Designing a nanobody against a DUF2577 domain-containing protein

A glutamate projects from a loop of the target, a DUF2577 domain-containing protein, offering a binder both its charged side chain and its backbone.

Target sequence: MQNDYNMIANLIKNMAVNAVDATVPVTILTGKVISEAPLQIALDSKMIIPEERIKLTKNTSDWTAEISVDHITENRSGGGGYALFESHNHEYKGRKKFLIHNALKVGDEVWLIRETGGQRFIAFDRVYNPNTGCTTK

Starting nanobody: QVQLQESGGGLVQPGGSLRLSCAASGFTVGDYSMSWVRQAPGEGREWVSTIRPGSDETYYADSVKGRFTIARDNVKNTLYLLMDSLKSDDTAVYYCARRGDGGSNRLYWGQGTQVTVSS

In silico complex, binder last:
């Protein structure tokens, strides 16, 4: 009789878990870029996500930023002998356009969000490892 | 409005050289990542090379590294692929591709040009 209660409780729990899993809930994954055009990202399994199922962000694409700039360069003078000129600086001010080069490259490891339903993925940023650029070897 | 037209393909002997061109209209090639992609008969499309906007930073598939050079001419608005030491495995239709803007993961393609490497 005790085993019958435990069996029923386990069946109900399994039915609830299966119902949730059938919705294909959102999850976070990592993948590796294996092609740039068309864009293809391989998961740790043998699954390859094709370009049409990948959404990009500003962190994973090229885009143009408009930035307000207000800098004054250091004073300097130049020339020698007969070509000497007086000290001056340069002002670099205004709204400037900068092309931000964040497009994914082959070999990049990326964070992915698998959207609910499992049909689409967001490649939202690269996996960042700040301590790998400085080695003793 | 965006149009890409590849040319310069042909028949070449193994070890030979060839230069492909991609004439672009509707945009400036220097403002976008531009790629070469190839497709052999019965196979999927294979990425060959990419050049980044602004800096001329270039990337190559391992299969072509050291043999192929991607370049662009912003005055003529033209992308190039210089192919040296050609092999039979390089036989394919070669396409020029431009990536779309922002979060849209869209490519624009040309019509392709046939490269055949045979003795």
């Amino acid at each position: 009789m005790q085993n019958d209660y435990n069996m029923i409780a386990n069946l109900i729990k399994n039915m609830a878990v299966n119902a949730v899993d059938a919705t294909v809930p959102v999850t976070i994954l990592t993948g590796k870029v294996i092609s740039e055009a068309p864009l293809q990202i391989a998961l740790d399994s043998k699954m390859i996500i094709p370009e049409e199922r990948i959404k990009l962000t500003k962190n994973t694409s090229d885009w143009t930023a408009e930035i307000s700039v207000d800098h004054i360069t250091e004073n300097r003078s130049g020339g020698g002998g007969y070509a000497l000129f007086e000290s001056h600086n340069h002002e670099y001010k205004g709204r400037k356009k900068f092309l931000i080069h964040n497009a994914l490259k082959v070999g990049d490891e990326v964070w992915l969000i698998r959207e609910t339903g499992g049909q689409r993925f967001i490649a939202f940023d690269r996996v960042y490892n700040p301590n790998t650029g400085c080695t003793t070897k | 409005q965006v149009q890409l037209q590849e040319s310069g393909g042909g028949l070449v002997q193994p070890g030979g050289s060839l230069r492909l061109s991609c004439a672009a209209s509707g945009f400036t090639v220097g403002d976008y990542s531009m790629s070469w992609v190839r497709q052999a008969p019965g196979e999927g499309r294979e990425w060959v090379s990419t050049i980044r906007p602004g800096s001329d930073e270039t990337y190559y598939a391992d299969s072509v590294k050291g043999r192929f050079t991607i370049a662009r001419d912003n005055v003529k608005n033209t992308l190039y692929l210089l192919m040296d030491s050609l092999k039979s495995d390089d036989t394919a239709v070669y396409y020029c591709a431009r990536r779309g803007d922002g979060g849209s993961n869209r490519l624009y393609w040309g019509q392709g040009t046939q490269v055949t490497v045979s003795s």

That glutamate is Glu36, with numbering running sequentially along each chain rather than by an antibody scheme. At the start, the binder's Thr50 and Arg52 in CDR2 engage it, while Arg99 in CDR3 bonds to its backbone. Framework residues Val37, Arg45 and Trp47 rest against the same target loop. All structures and outcomes here are computed, and no experiment supports them. Each step alters the parent, the best design so far.

1. Problem: What does P53E do in CDR2? Solution: Computed binding goes down, and the parent stays. The binder's Pro53 lies against target Leu99 and His101, whereas the glutamate variant cannot be placed with confidence. A flexible, charged side chain probably suits this strand surface less well than a compact nonpolar ring.

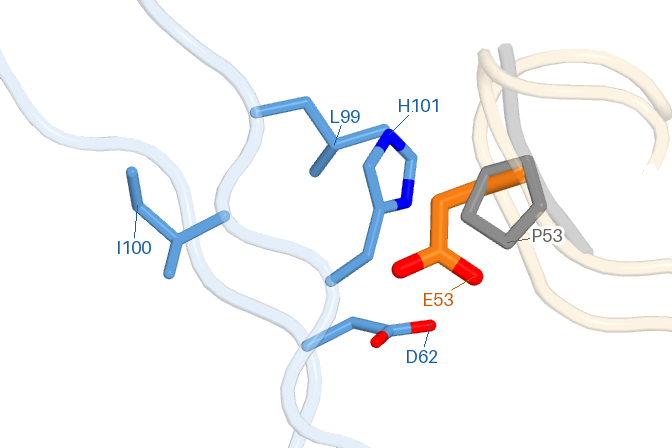
P53E is overlaid on the parent's pose near target Leu99 and His101, with the old side chain gray, the new one orange and target residues blue. The close-ups each come from a single predicted structure, whose polar contacts are dashed; some don't hold up in repeat predictions, and the text doesn't count them.

2. Problem: How does R52H, next door, fare? Solution: Predicted affinity increases, making this the new parent. Arg52 forms a salt bridge with target Glu36 and bonds to the backbone of target Leu104. Histidine instead hydrogen-bonds to Glu36 and leans on target Lys105, while binder Leu107 loses its packing against target Pro38 and Glu51. These contacts do not clearly explain the gain.

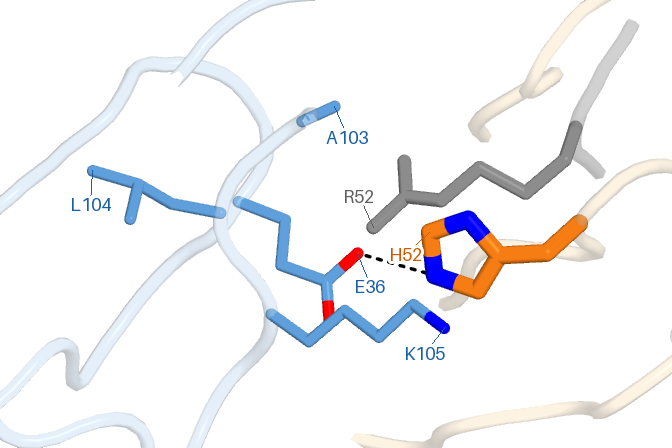
R52H is shown with target Glu36, Leu104 and Lys105.

3. Problem: What follows from S33H in CDR1? Solution: The design ranks far worse and is dropped. The parent's Ser33 only grazes target Asp62, yet with histidine no reliable pose emerges. The imidazole ring may be the wrong shape for the available space.

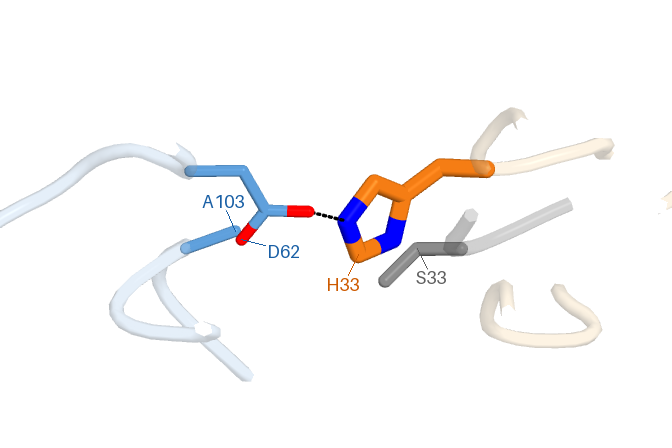
S33H appears beside target Asp62 and Ala103.

4. Problem: What happens with R99S+G102A+R106D in CDR3? Solution: Predicted affinity falls sharply, so the parent stands. Binder Arg99 bonds to the backbone of target Glu36 and forms a salt bridge with target Glu51. Binder Gly102 just brushes target Asp62, and binder Arg106 has no lasting contact. The variant has no dependable pose. Losing Arg99 is a plausible cause, but this step cannot separate the changes.

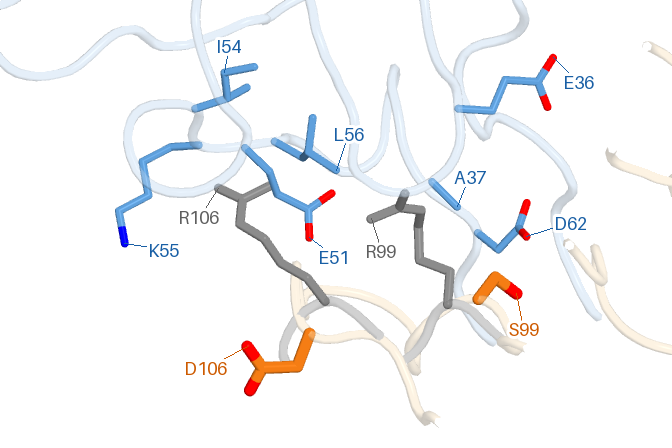
R99S and R106D are overlaid on the parent's pose near target Glu36, Glu51 and Asp62.

5. Problem: Where does Y59T in CDR2 lead? Solution: Computed binding goes up, and the change is kept. Tyr59 rests on target Lys105, whereas threonine touches and hydrogen-bonds to target Glu36; its short hydroxyl side chain seems well placed for that acid. Binder Glu57 now settles against Lys105, binder Ser33 bonds to target Asp62, and binder Leu107 regains target Pro38, although binder Thr50 loses its packing against Glu36.

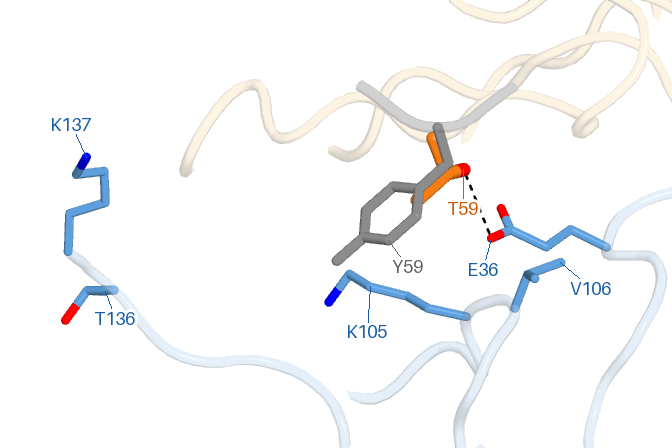
Y59T is shown with target Glu36, Lys105 and Val106.

6. Problem: What does R99L do in CDR3? Solution: Predicted affinity decreases steeply, and arginine stays. Leucine can neither pair with target Glu51 nor donate a side-chain hydrogen bond to the backbone of target Glu36, and no convincing pose is found. This isolated change suggests that the interface depends on arginine's long reach and charged tip.

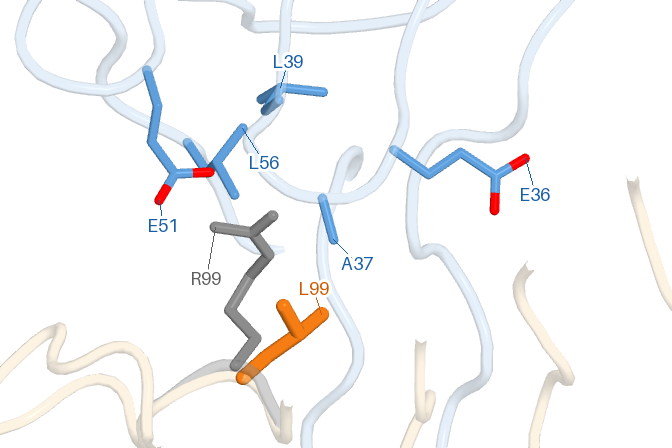
R99L is overlaid on the parent's pose near target Glu36 and Glu51.

7. Problem: How does S33A in CDR1 compare with the parent? Solution: It ranks about the same and is not adopted. Alanine gives up serine's hydrogen bond to target Asp62 and scarcely reaches that residue, while binder Leu107 loses a contact with target Glu51. The serine bond apparently contributes little.

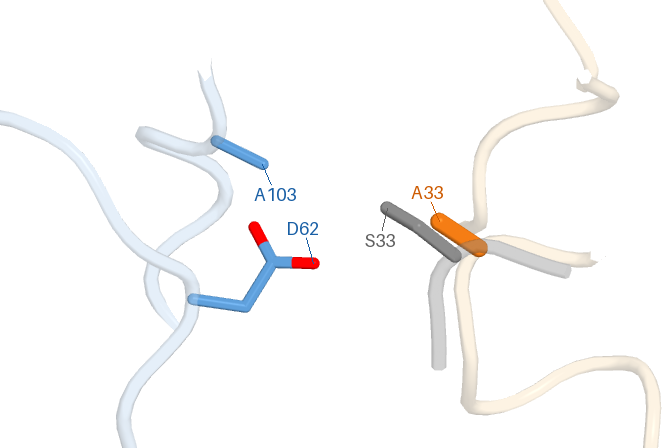
S33A appears beside target Asp62 and Ala103.

8. Problem: What comes of G54A in CDR2? Solution: Computed binding holds about level, and the parent remains. Glycine and alanine alike only skim target His101, so the added methyl group seems to fit without finding anything useful to cover.

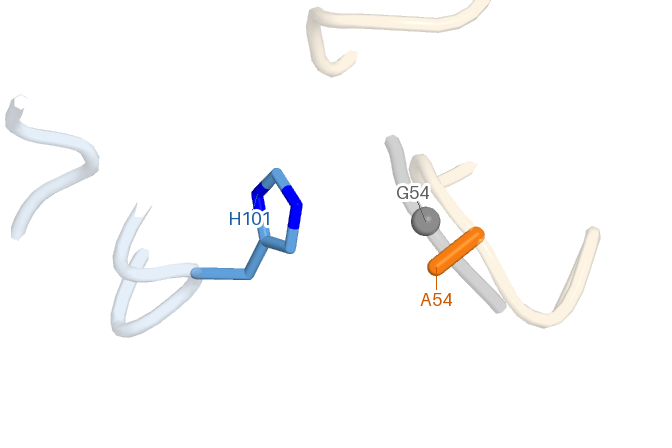
G54A is shown near target His101.

9. Problem: What is the effect of D101L+S104D+N105Q in CDR3? Solution: Predicted affinity rises, and all three changes enter the parent. Binder Asp101 has no stable partner, but leucine there lies against target Asp62 and Leu99. Binder Asn105 touches target Glu51 and bonds to the backbones of Glu51 and Ile54; glutamine instead meets target Leu56 and Ser61 and bonds to the backbone of Asp62. Binder position 104 makes no steady contact either way. Binder Gly102 gains a backbone-to-backbone bond with Asp62, and binder Pro53 picks up target Leu99. The loop probably fits this strand region more closely, though no single change can take the credit.

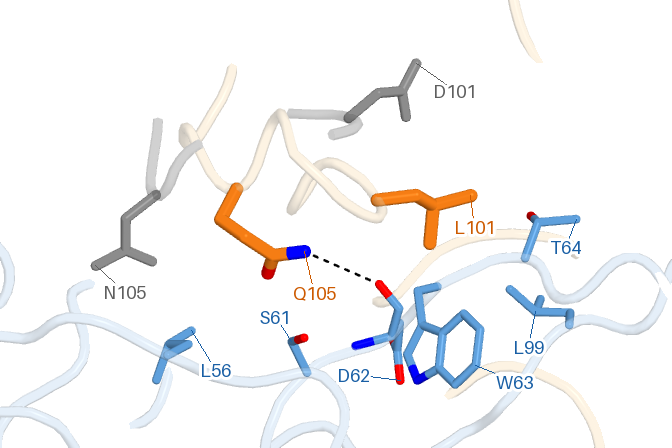
N105Q and D101L are shown near target Leu56, Ser61, Asp62 and Leu99, with the old binder overlaid on the new pose.

10. Problem: What about S33I+G54P+L101M, one change in each CDR? Solution: Predicted affinity is essentially unchanged, so the parent stays. Isoleucine trades serine's hydrogen bond for packing against target Asp62, and proline sits more fully on target His101. Methionine keeps leucine's partners and adds target Trp63, while binder Pro53 loses target Leu99. Gains and losses may cancel.

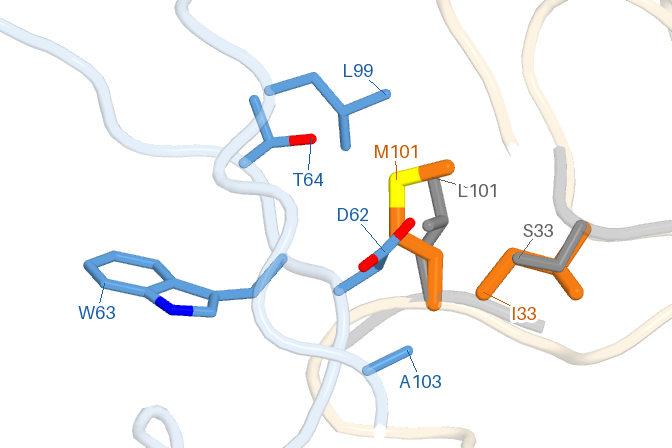
L101M and S33I appear with target Asp62, Trp63 and Leu99.

11. Problem: How does L107G in CDR3 fare? Solution: It ranks worse and is set aside. Leu107 covers target Ala37 and Pro38; glycine makes no lasting contact, and the pose shifts. New contacts arise, including binder Tyr32 with target Leu99, but the binder's Ser33, Pro53 and Thr59 all lose interactions. Leucine's nonpolar bulk likely helps seat the nanobody.

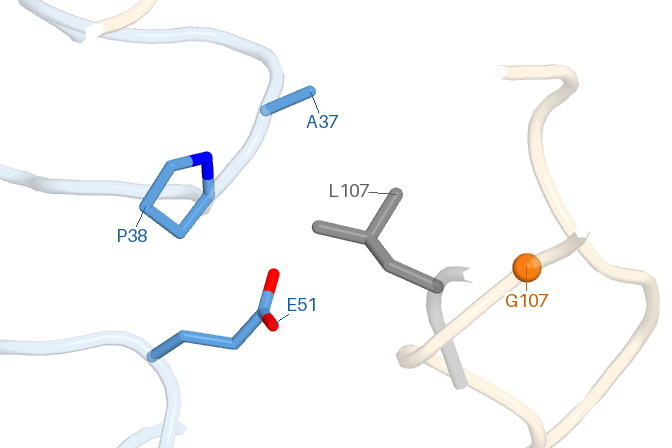
L107G is shown with target Ala37, Pro38 and Glu51.

12. Problem: What does V29L do in CDR1? Solution: Computed binding stays much the same, and valine is retained. Neither side chain makes steady contact with the target, which probably explains the indifference.

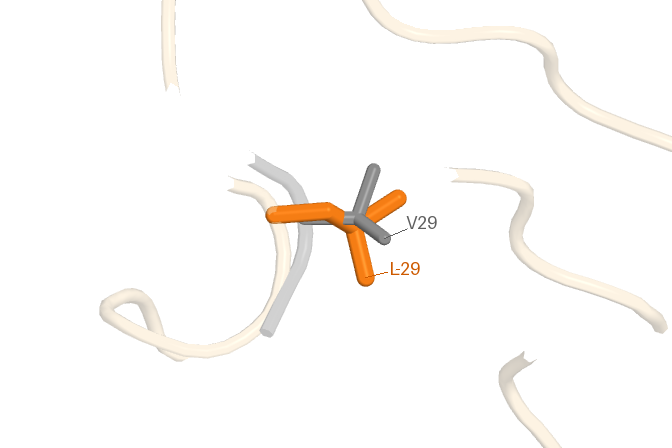
V29L is shown with no target residue close enough to draw.

13. Problem: What follows from T59N in CDR2? Solution: The design ranks about level with the parent, which stays. Asparagine preserves the hydrogen bond to target Glu36 without threonine's packing. Binder Tyr32 replaces Pro53 against target Leu99, while binder Ser33 loses its bond to target Asp62 and binder Glu57 its packing against target Lys105. A short hydrogen-bond donor seems sufficient here.

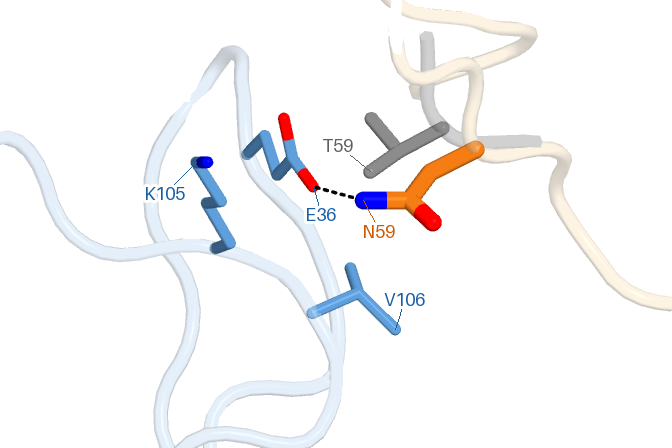
T59N appears beside target Glu36, Lys105 and Val106.

14. Problem: What happens when H52R restores the starting residue in CDR2? Solution: Predicted affinity hardly moves, and histidine stays. Arginine now lies against target Ala103 and Lys105, with neither histidine's hydrogen bond nor its own earlier salt bridge to target Glu36. Binder Ser33 loses its bond to target Asp62, and binder Thr59 its packing against Glu36. The advantage of histidine in step 2 appears to depend on the surrounding design.

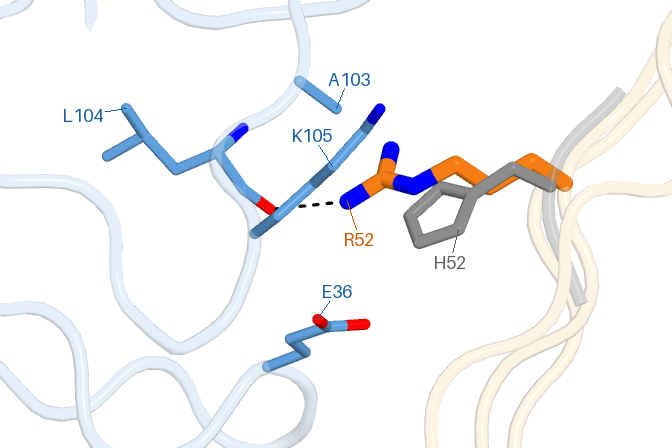
H52R is shown with target Glu36, Ala103 and Lys105.

15. Problem: Where does L107P in CDR3 lead? Solution: Computed binding goes down, leaving the parent in place. Proline abandons target Ala37 and Pro38 and merely brushes target Glu51. Binder Thr50 gains packing against target Glu36, but the binder's Ser33, Pro53 and Thr59 again lose interactions. Like glycine, proline probably lacks the reach to cover the nonpolar patch.

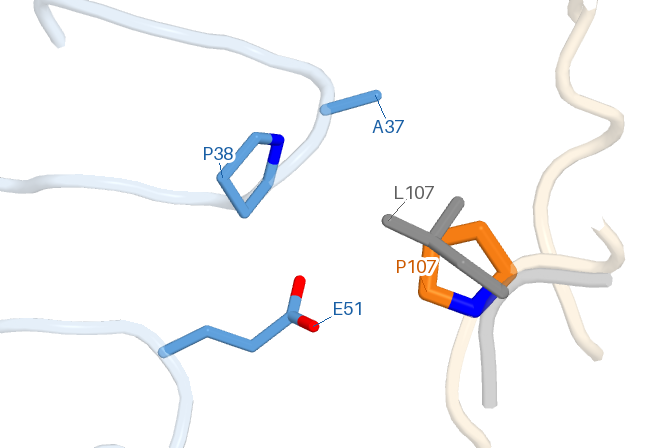
L107P appears with target Ala37, Pro38 and Glu51.

16. Problem: What comes of E57D+R99K+L101P, spanning CDR2 and CDR3? Solution: Predicted affinity decreases, and the changes are discarded. Aspartate keeps the salt bridge to target Lys105 but no longer lies against it. Lysine retains the bond to the backbone of target Glu36 but misses the salt bridge to target Glu51. Proline loses leucine's hold on target Asp62 and Leu99, and the binder's Pro53, Gln105 and Leu107 also shed interactions. Any of these losses could contribute.

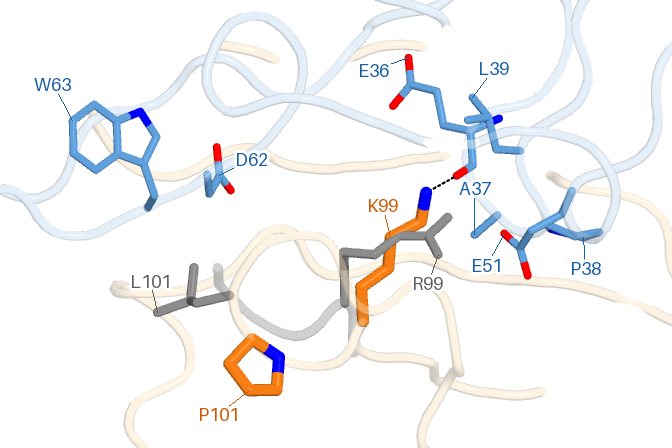
R99K and L101P are shown with target Glu36, Glu51 and Asp62.

The best design is the parent formed in step 9, carrying R52H+Y59T+D101L+S104D+N105Q. It ranks far better than the start, and its interface is predicted with moderate confidence.

Final sequence: QVQLQESGGGLVQPGGSLRLSCAASGFTVGDYSMSWVRQAPGEGREWVSTIHPGSDETTYADSVKGRFTIARDNVKNTLYLLMDSLKSDDTAVYYCARRGLGGDQRLYWGQGTQVTVSS

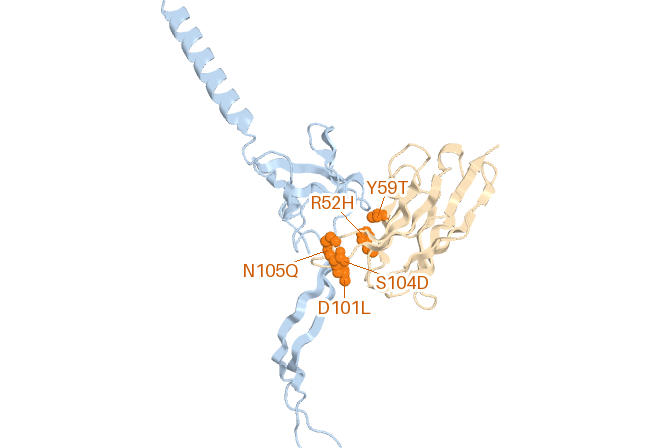
The whole final complex shows the target in pale blue and the binder in pale orange, with side chains that differ from the start as orange spheres.

What, then, does this target want? The predictions favor arginine at binder position 99, linking the backbone of target Glu36 to target Glu51. Around Glu36 they favor hydrogen-bond donors: the binder's Thr50, threonine or asparagine at 59, and His52, although arginine ranks similarly there in the final setting. Binder Glu57 complements the charge of target Lys105.

Nonpolar support comes from binder Trp47 and Leu107 on the loop around target Ala37, and from binder Pro53 on target Leu99 and His101. The binder's Leu101 and Gln105, favored as a set with Asp104, engage the region around target Asp62.

The predictions argue against replacing binder Arg99 with an uncharged residue, shortening Leu107 to glycine or proline, or placing glutamate at 53 or histidine at 33. Modest changes at binder positions 29 and 54 are tolerated but bring no computed gain.